# Antibody Fv variants against an ABM domain-containing protein

Target, an ABM domain-containing protein from Leotiomycetes: MSSEVHVVAIITPAPGKETRVRELLSGLADNVKKHETDVSKYQLFEQYDGQGGNVFVVEEIYKDKSTYDAHFKTEYFQKLGEIFPKEGVLAAPLDIKTIKPVGGFATR

Starting Fv, each chain numbered sequentially: VH: EVTLKESGPALVKPTQTLTLTCTFSGFSLSTKGVAVGWIRQPPGKALEWLANIWWNDRKYYNPSLKNRLTISKDTSKNQVVLTMTNMDPVDTATYYCARSALNYFGVWGQGTMVTVSS VL: DIQMTQSPSSLSASVGDRVTITCLASEDIDFKLAWYQQKPGKAPKLLIYAFLWLQSGVPSRFSGSGSGTDYTLTISSLQPEDFATYYCQQTLRYPLTFGGGTKVEIK

Here is the predicted structure of the unmutated complex.
């Protein structure tokens, strides 16, 4: 039985801040890859068809609840809590959805 | 600029029905993911959530109020209406409406004081 | 229903003090927590959403931390304008519930 935690995060940049948000999120993803070895997926996507601006999406898979909780306690994640409001880069609150597989497939 | 303003009677007698209107500007309740909620605060007491209505007309109510609440919206008028039946002196409070996304209340009205007294 | 217990219910502090307010949820709320500031006669103002993210325009002396059931609001160096009542709110599940509040007063 899977104890994995699946997450989709949706990040809405403020107008004109898309490049900065991409840079910050790319840096976060690099830190996760380097330091959080029990995270099996942490993939950053950028929307290209937004009607009022594009959002970013991160697809995440954590080994278990403990791995998921630990991610939010990392210093590089916590630092984004200071940077995002200081630089005014978000147009909306972060939207972090915990999800579970209910159908379909992940890979062929 | 996003604003919300509550309107309704300042004085209501016990057993009467309270109707409050939230009129807002600077956003639309037709926008995906947007909600408007009602929160009250008795004098000197903590905040109590009452109800939310979402852009897709989903409605949620505080169950402690035992079906006394009805919430509705008129998206074309930028209004949300809360009705609360069978008012009692314990319902004396300041009533706030607020814009919500993800169940956080990011922008609040100034509130309207409602006194329930004979 | 998820009960939120705030402590302390009130505290006295001086300008420049570090102030810590705690919020205990009756079950794991998965970082789904907001903090509000309310000054007398005014509506609440959102300070922090999703346990640690400052709302736009909120001074950096405010910070949030925690996980699971235990969450903390910290004011690193209390200012005259920070004397207010603070509320936590869980956002995980209906009914939405607030803590009882923490009144921060001048010592």
């Amino acid at each position: 039985m899977s104890s994995e935690v699946h997450v989709v995060a949706i990040i809405t940049p403020a107008p004109g801040k898309e490049t900065r948000v991409r840079e910050l999120l790319s840096g976060l993803a690099d830190n996760v890859k380097k330091h959080e070895t029990d995270v099996s997926k942490y993939q950053l996507f950028e929307q290209y068809d937004g009607q009022g601006g594009n959002v970013f999406v991160v697809e995440e898979i954590y080994k278990d609840k403990s791995t998921y909780d630990a991610h939010f306690k990392t210093e590089y994640f916590q630092k984004l809590g200071e940077i995002f409001p200081k630089e005014g880069v978000l147009a909306a609150p972060l939207d972090i959805k915990t999800i579970k597989p209910v159908g379909g497939f992940a890979t062929r | 600029e996003v604003t919300l303003k509550e309107s309704g009677p300042a004085l209501v007698k016990p057993t009467q029905t309270l109707t409050l209107t939230c009129t807002f500007s600077g956003f639309s309740l037709s926008t995906k993911g947007v909600a408007v909620g009602w929160i009250r605060q008795p004098p000197g007491k903590a905040l109590e959530w009452l109800a939310n209505i979402w852009w897709n007309d989903r409605k949620y109510y505080n169950p402690s109020l035992k079906n006394r609440l009805t919430i509705s919206k008129d998206t074309s008028k930028n209004q949300v209406v809360l009705t609360m039946t069978n008012m009692d002196p314990v319902d004396t409070a300041t009533y706030y409406c607020a814009r919500s996304a993800l169940n956080y209340f990011g922008v609040w009205g100034q509130g309207t004081m409602v006194t329930v007294s004979s | 229903d998820i009960q939120m217990t705030q402590s302390p219910s009130s505290l006295s502090a001086s300008v420049g003090d570090r102030v810590t307010i705690t919020c205990l949820a009756s079950e794991d709320i998965d970082f789904k927590l907001a903090w509000y500031q309310q000054k007398p006669g005014k509506a609440p103002k959102l300070l922090i959403y999703a346990f640690l993210w400052l709302q736009s325009g909120v001074p950096s002396r405010f910070s949030g931390s925690g996980s699971g059931t235990d969450y903390t609001l910290t004011i690193s160096s209390l200012q005259p304008e920070d004397f207010a009542t603070y509320y936590c709110q869980q956002t995980l599940r209906y009914p939405l519930t607030f803590g009882g509040g923490t009144k921060v007063e001048i010592k």

All structures and effects described here are predictions, and none rests on measurement.

Variant 1. Replacing light-chain Tyr49 with Ile lowers predicted affinity relative to the start, which remains the running best. This framework tyrosine lies against target Pro93 and Leu94, whereas with Ile the complex cannot be modelled reliably. A short, branched side chain probably fails to cover this loop as the ring does.

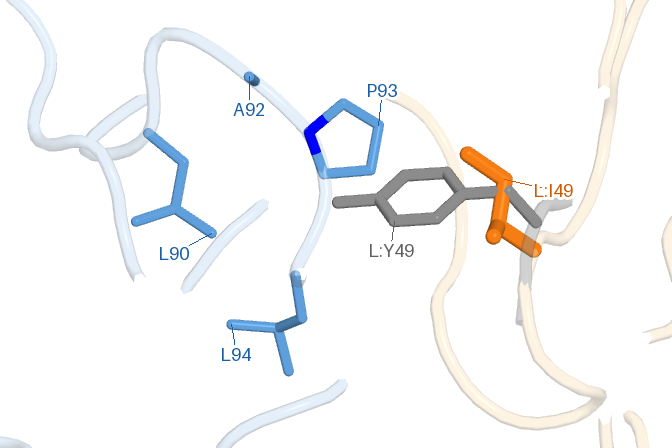
Light-chain Tyr49 to Ile near target Pro93 and Leu94, with the old side chain gray, the new one orange and target residues blue. Each close-up shows one of several predicted models, with close polar atoms joined by dashes; the text counts only contacts that most of the models share.

Variant 2. Light-chain Leu52 to Phe, in CDR-L2, leaves computed binding about level. Leu touches target Phe77, and Phe extends the contact to Gln78 and Gly81 on the same helix. The wider coverage brings no evident benefit, so Leu stays.

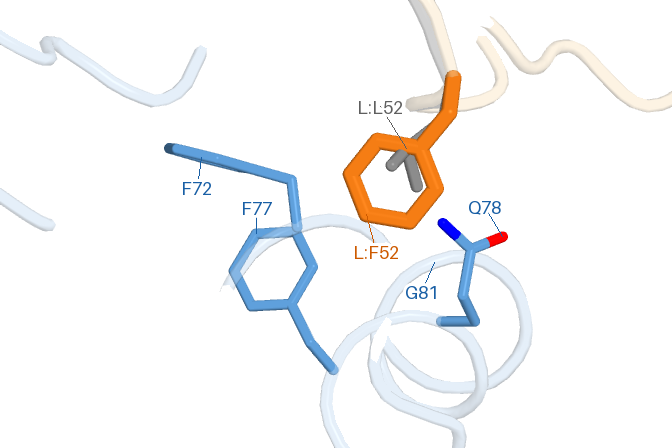
Light-chain Leu52 to Phe, with target Phe77, Gln78 and Gly81.

Variant 3. With light-chain Leu52 to Lys, the Fv is predicted to bind far more weakly. Leu rests on target Phe77, but the Lys variant has no dependable docked structure. A positive charge may be costly beside that nonpolar ring.

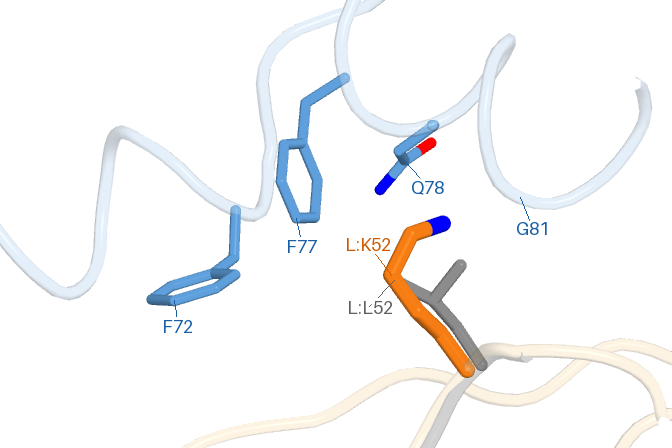
Light-chain Leu52 to Lys, with target Phe72, Phe77 and Gln78.

Variant 4. Light-chain Tyr49 to Lys gives a much poorer predicted binder. The fit against target Pro93 and Leu94 gives way to an uncertain binding mode. Since neither Ile nor Lys substitutes for Tyr, the broad aromatic face seems to be what suits this loop.

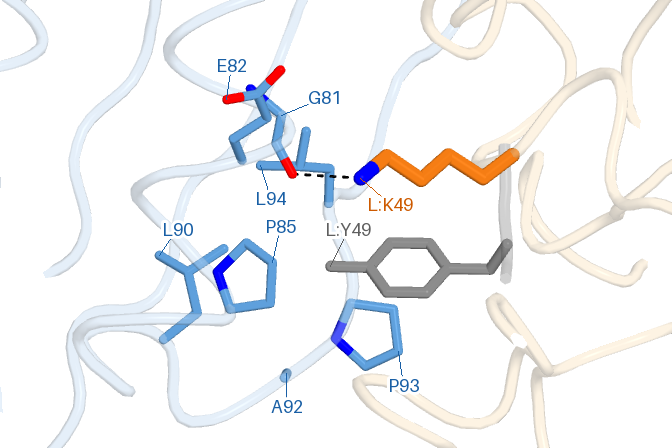
Light-chain Tyr49 to Lys, with target Pro85, Pro93 and Leu94.

Variant 5. Light-chain Trp53 to Phe, in CDR-L2, raises predicted affinity. Trp sits among target Phe77, Leu80, Gly81, Phe84 and Leu94, and in this model Phe retains those neighbors except Leu80. The smaller ring may settle more comfortably into this hydrophobic patch. Phe53 enters the running best.

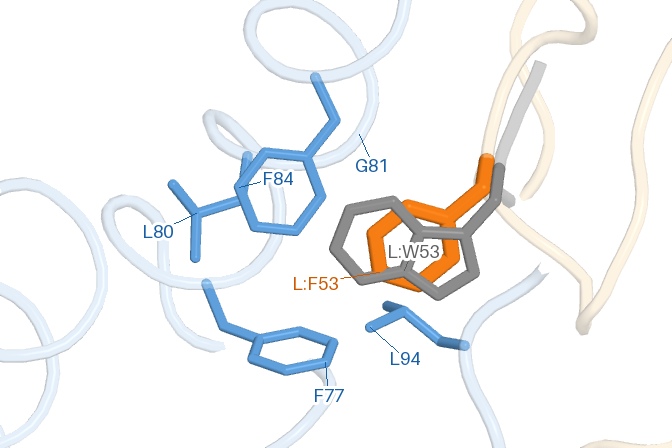
Light-chain Trp53 to Phe, with target Phe77, Leu80, Gly81, Phe84 and Leu94.

Variant 6. On changing light-chain Asp30 to Leu, in CDR-L1, computed binding goes down. Asp lies against target Tyr68 and hydrogen-bonds to it, while Leu only grazes Lys65, Tyr68 and Thr98. A hydrocarbon side chain cannot accept that bond, which likely accounts for the drop.

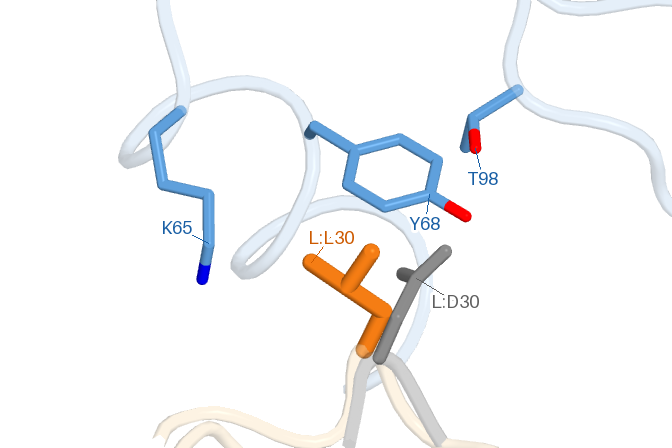
Light-chain Asp30 to Leu, with target Lys65, Tyr68 and Thr98.

Variant 7. Light-chain Phe51 to Arg, in CDR-L2, makes predicted affinity much lower. Phe meets the ring of target Phe72, and with Arg no convincing arrangement emerges. A flexible, charged side chain is presumably a poor substitute in this aromatic pair.

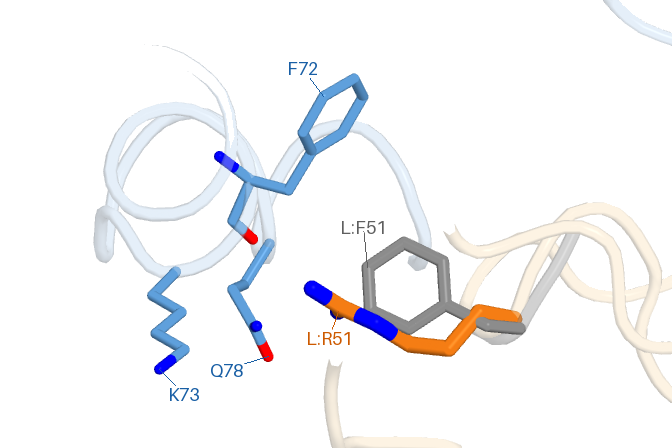
Light-chain Phe51 to Arg, with target Phe72, Lys73 and Gln78.

Variant 8. Light-chain Phe53 to Gln sends computed binding sharply down. Phe nestles against target Phe77, Gly81, Phe84 and Leu94, whereas the Gln variant cannot be placed with confidence. An amide would probably shed water here without finding hydrogen-bond partners in return.

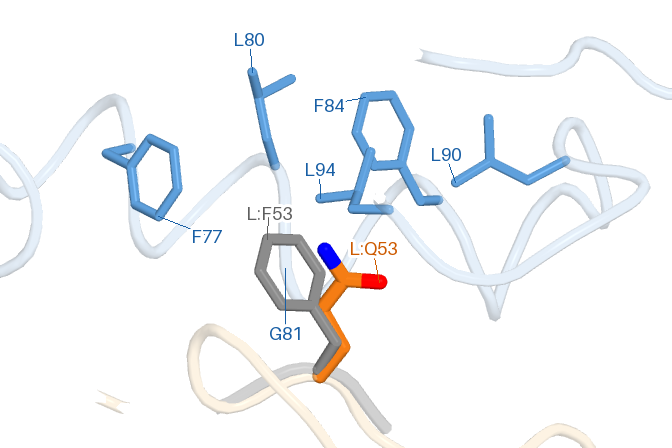
Light-chain Phe53 to Gln, with target Phe77, Phe84 and Leu94.

Variant 9. Light-chain Lys32 to Met, in CDR-L1, is predicted to bind much more weakly. Lys only brushes target Ile96, yet Met leaves the docking unresolved. So light a contact does not explain so large a loss, though the charged amino group may matter.

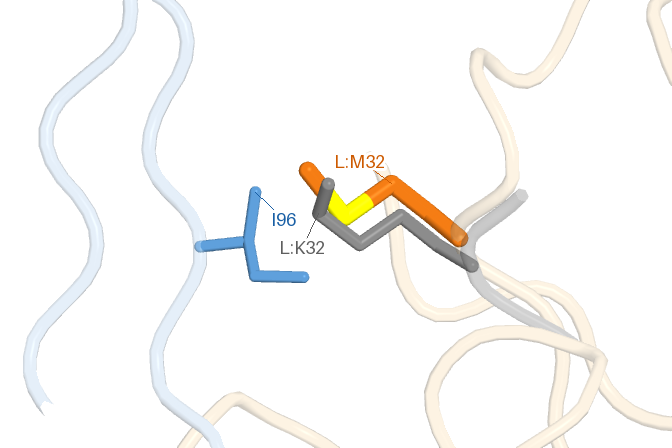
Light-chain Lys32 to Met, with target Ile96.

Variant 10. With light-chain Phe53 to Asp, predicted affinity is far lower. The ring that meets target Phe77, Gly81, Phe84 and Leu94 is gone, and no trustworthy complex results. Burying a carboxylate among these nonpolar residues is likely to be expensive.

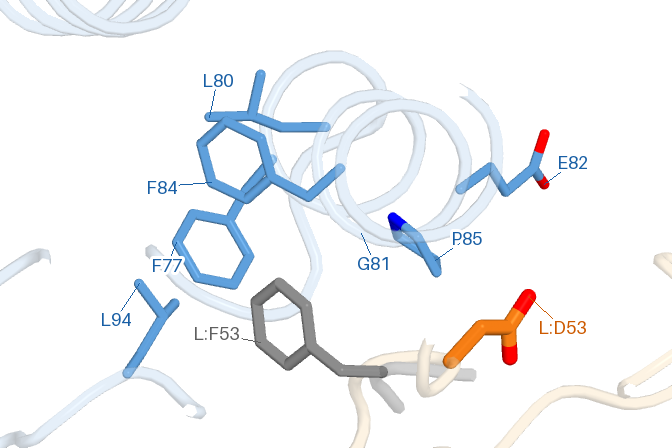
Light-chain Phe53 to Asp, with target Phe77, Gly81, Phe84 and Leu94.

Variant 11. Light-chain Leu52 to His leaves predicted affinity essentially unchanged. In this comparison Leu contacts target Phe77 and Gln78. His leans on Gln78 and hydrogen-bonds to its backbone, while light-chain Phe51 picks up target Phe77. The exchanges appear to balance, and the running best keeps Leu.

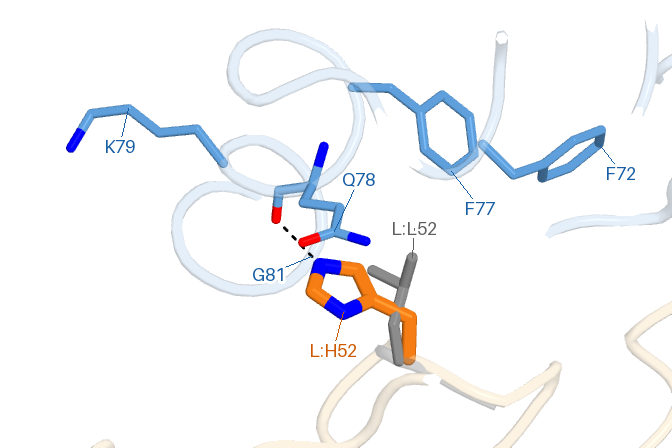
Light-chain Leu52 to His, with target Phe77 and Gln78.

Variant 12. Light-chain Asp30 to Thr is a poorer predicted binder. Asp touches and hydrogen-bonds to target Tyr68, but Thr makes no lasting contact with the target. Taken with the Leu result, this suggests that the carboxylate's reach or charge matters, beyond polarity alone.

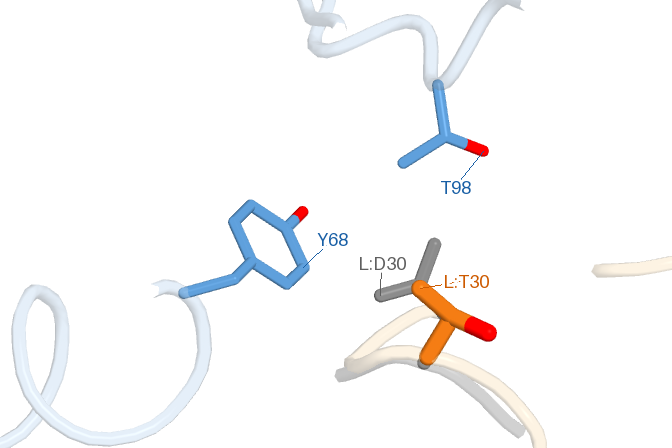
Light-chain Asp30 to Thr, with target Tyr68 and Thr98.

Variant 13. After the replacement of light-chain Phe53 with Tyr, computed binding goes down steeply. The ring keeps target Phe84 but trades Phe77, Gly81 and Leu94 for Pro85 and Leu90. Light-chain Asp30 also comes close to target Asp69, another negative charge. The patch may not accommodate the added hydroxyl, displacing the ring and disturbing the wider interface.

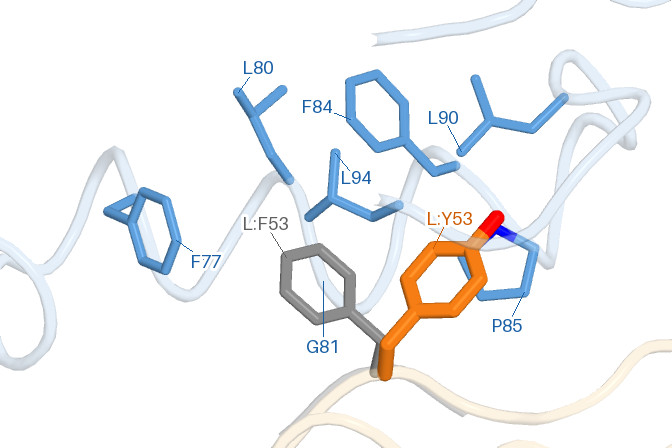
Light-chain Phe53 to Tyr, with target Phe77, Phe84, Pro85 and Leu90.

Variant 14. Light-chain Phe31 to Tyr, in CDR-L1, is predicted to bind more tightly. The ring still lies against target Tyr68, Asp69 and Phe72, and Tyr adds a hydrogen bond to Asp69. Light-chain Asp30 gains a hydrogen bond to target Thr98, while light-chain Ser67 loses one to target Lys73. This hydroxyl plausibly helps because it finds a partner without sacrificing the ring's contacts. Tyr31 joins Phe53 in the running best.

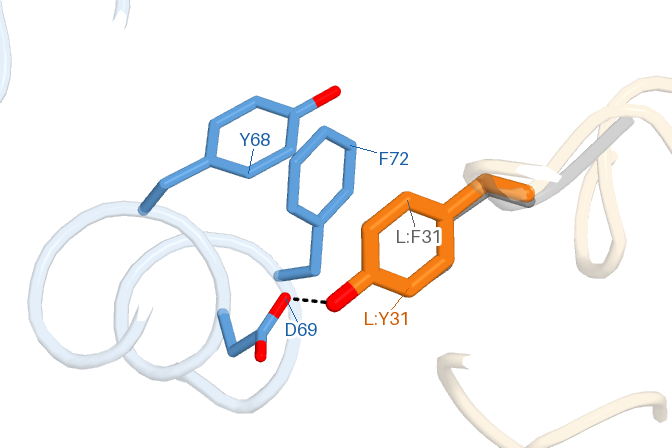
Light-chain Phe31 to Tyr, with target Tyr68, Asp69 and Phe72.

Variant 15. With heavy-chain Trp54 to Asp, in CDR-H2, computed binding goes up. Neither residue consistently touches the target, and elsewhere light-chain Tyr49 loses its contact with target Leu94. The contacts do not explain the gain. Heavy-chain Asp54 is carried forward.

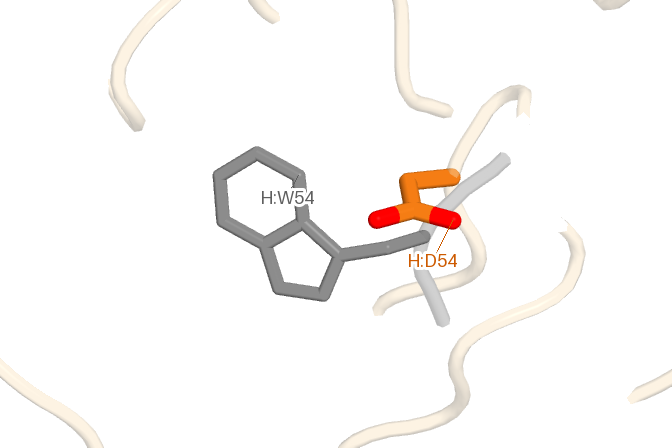
Heavy-chain Trp54 to Asp, with no target residue near enough to draw.

Variant 16. Light-chain Phe53 to Val lowers predicted affinity. In the running best, Phe engages target Phe77, Leu80, Gly81, Phe84 and Leu94, whereas Val merely skims Gly81, Pro85 and Leu94. Val is suitably nonpolar but apparently too short to fill the space.

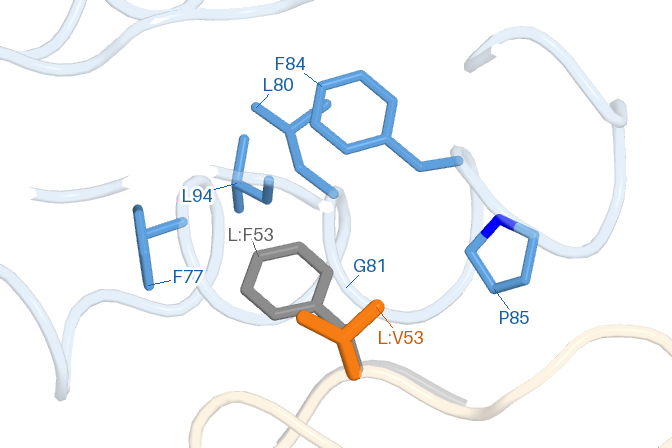
Light-chain Phe53 to Val, with target Phe77, Gly81, Pro85 and Leu94.

Variant 17. Heavy-chain Gly33 to Asn, in CDR-H1, makes little difference to computed binding. Neither residue holds a contact with the target, consistent with a position outside the interface. Gly stays.

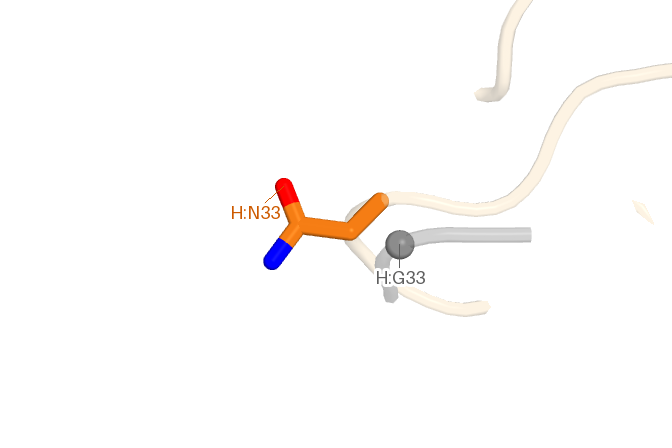
Heavy-chain Gly33 to Asn, with no target residue near enough to draw.

The best design overall is variant 15, which combines light-chain Trp53 to Phe, light-chain Phe31 to Tyr and heavy-chain Trp54 to Asp. Its predicted affinity is far higher than that of the start, and its interface is modelled with confidence.

Final sequence: VH: EVTLKESGPALVKPTQTLTLTCTFSGFSLSTKGVAVGWIRQPPGKALEWLANIDWNDRKYYNPSLKNRLTISKDTSKNQVVLTMTNMDPVDTATYYCARSALNYFGVWGQGTMVTVSS VL: DIQMTQSPSSLSASVGDRVTITCLASEDIDYKLAWYQQKPGKAPKLLIYAFLFLQSGVPSRFSGSGSGTDYTLTISSLQPEDFATYYCQQTLRYPLTFGGGTKVEIK

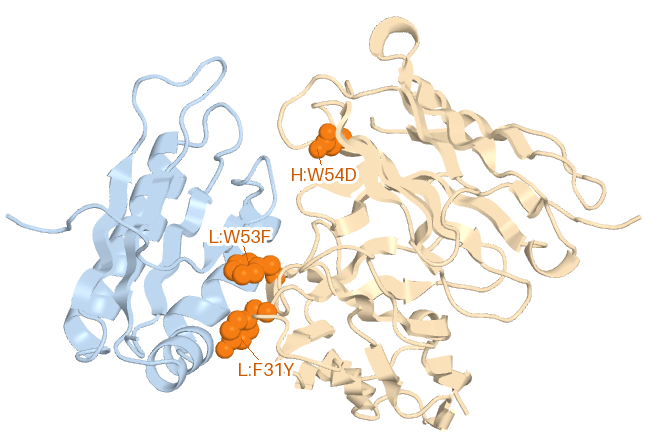
The final complex, with the target pale blue, the binder pale orange and side chains that differ from the start as orange spheres.

Against this target, the predictions favor an interface carried mainly by light-chain aromatics. Light-chain position 53 does best with Phe in the patch formed by target Phe77, Leu80, Gly81, Phe84 and Leu94. Light-chain Phe51 pairs with target Phe72, and light-chain Tyr49 covers target Pro93. Heavy-chain Ala101, Leu102 and Tyr104 also gather around Pro93 in the final model, though no variant tests them.

Polar groups are favored where they have partners: light-chain Tyr31 with target Asp69, and light-chain Asp30 with target Tyr68 and Thr98. Light-chain Lys32 is worth keeping, and in the final model it hydrogen-bonds to the backbone of target Ile96. Light-chain Asp28 forms an untested salt bridge with target Lys65. Asp is preferred to Trp at heavy-chain position 54 for reasons that remain unclear, while light-chain position 52 accepts Leu, Phe or His about equally.

On the light chain, the predictions argue against Lys at 49 or 52, Arg at 51, Ile at 49, Met at 32, and Leu or Thr at 30. At 53, Trp and Val fall short of Phe, and the polar groups of Gln, Asp and even Tyr carry a large predicted cost.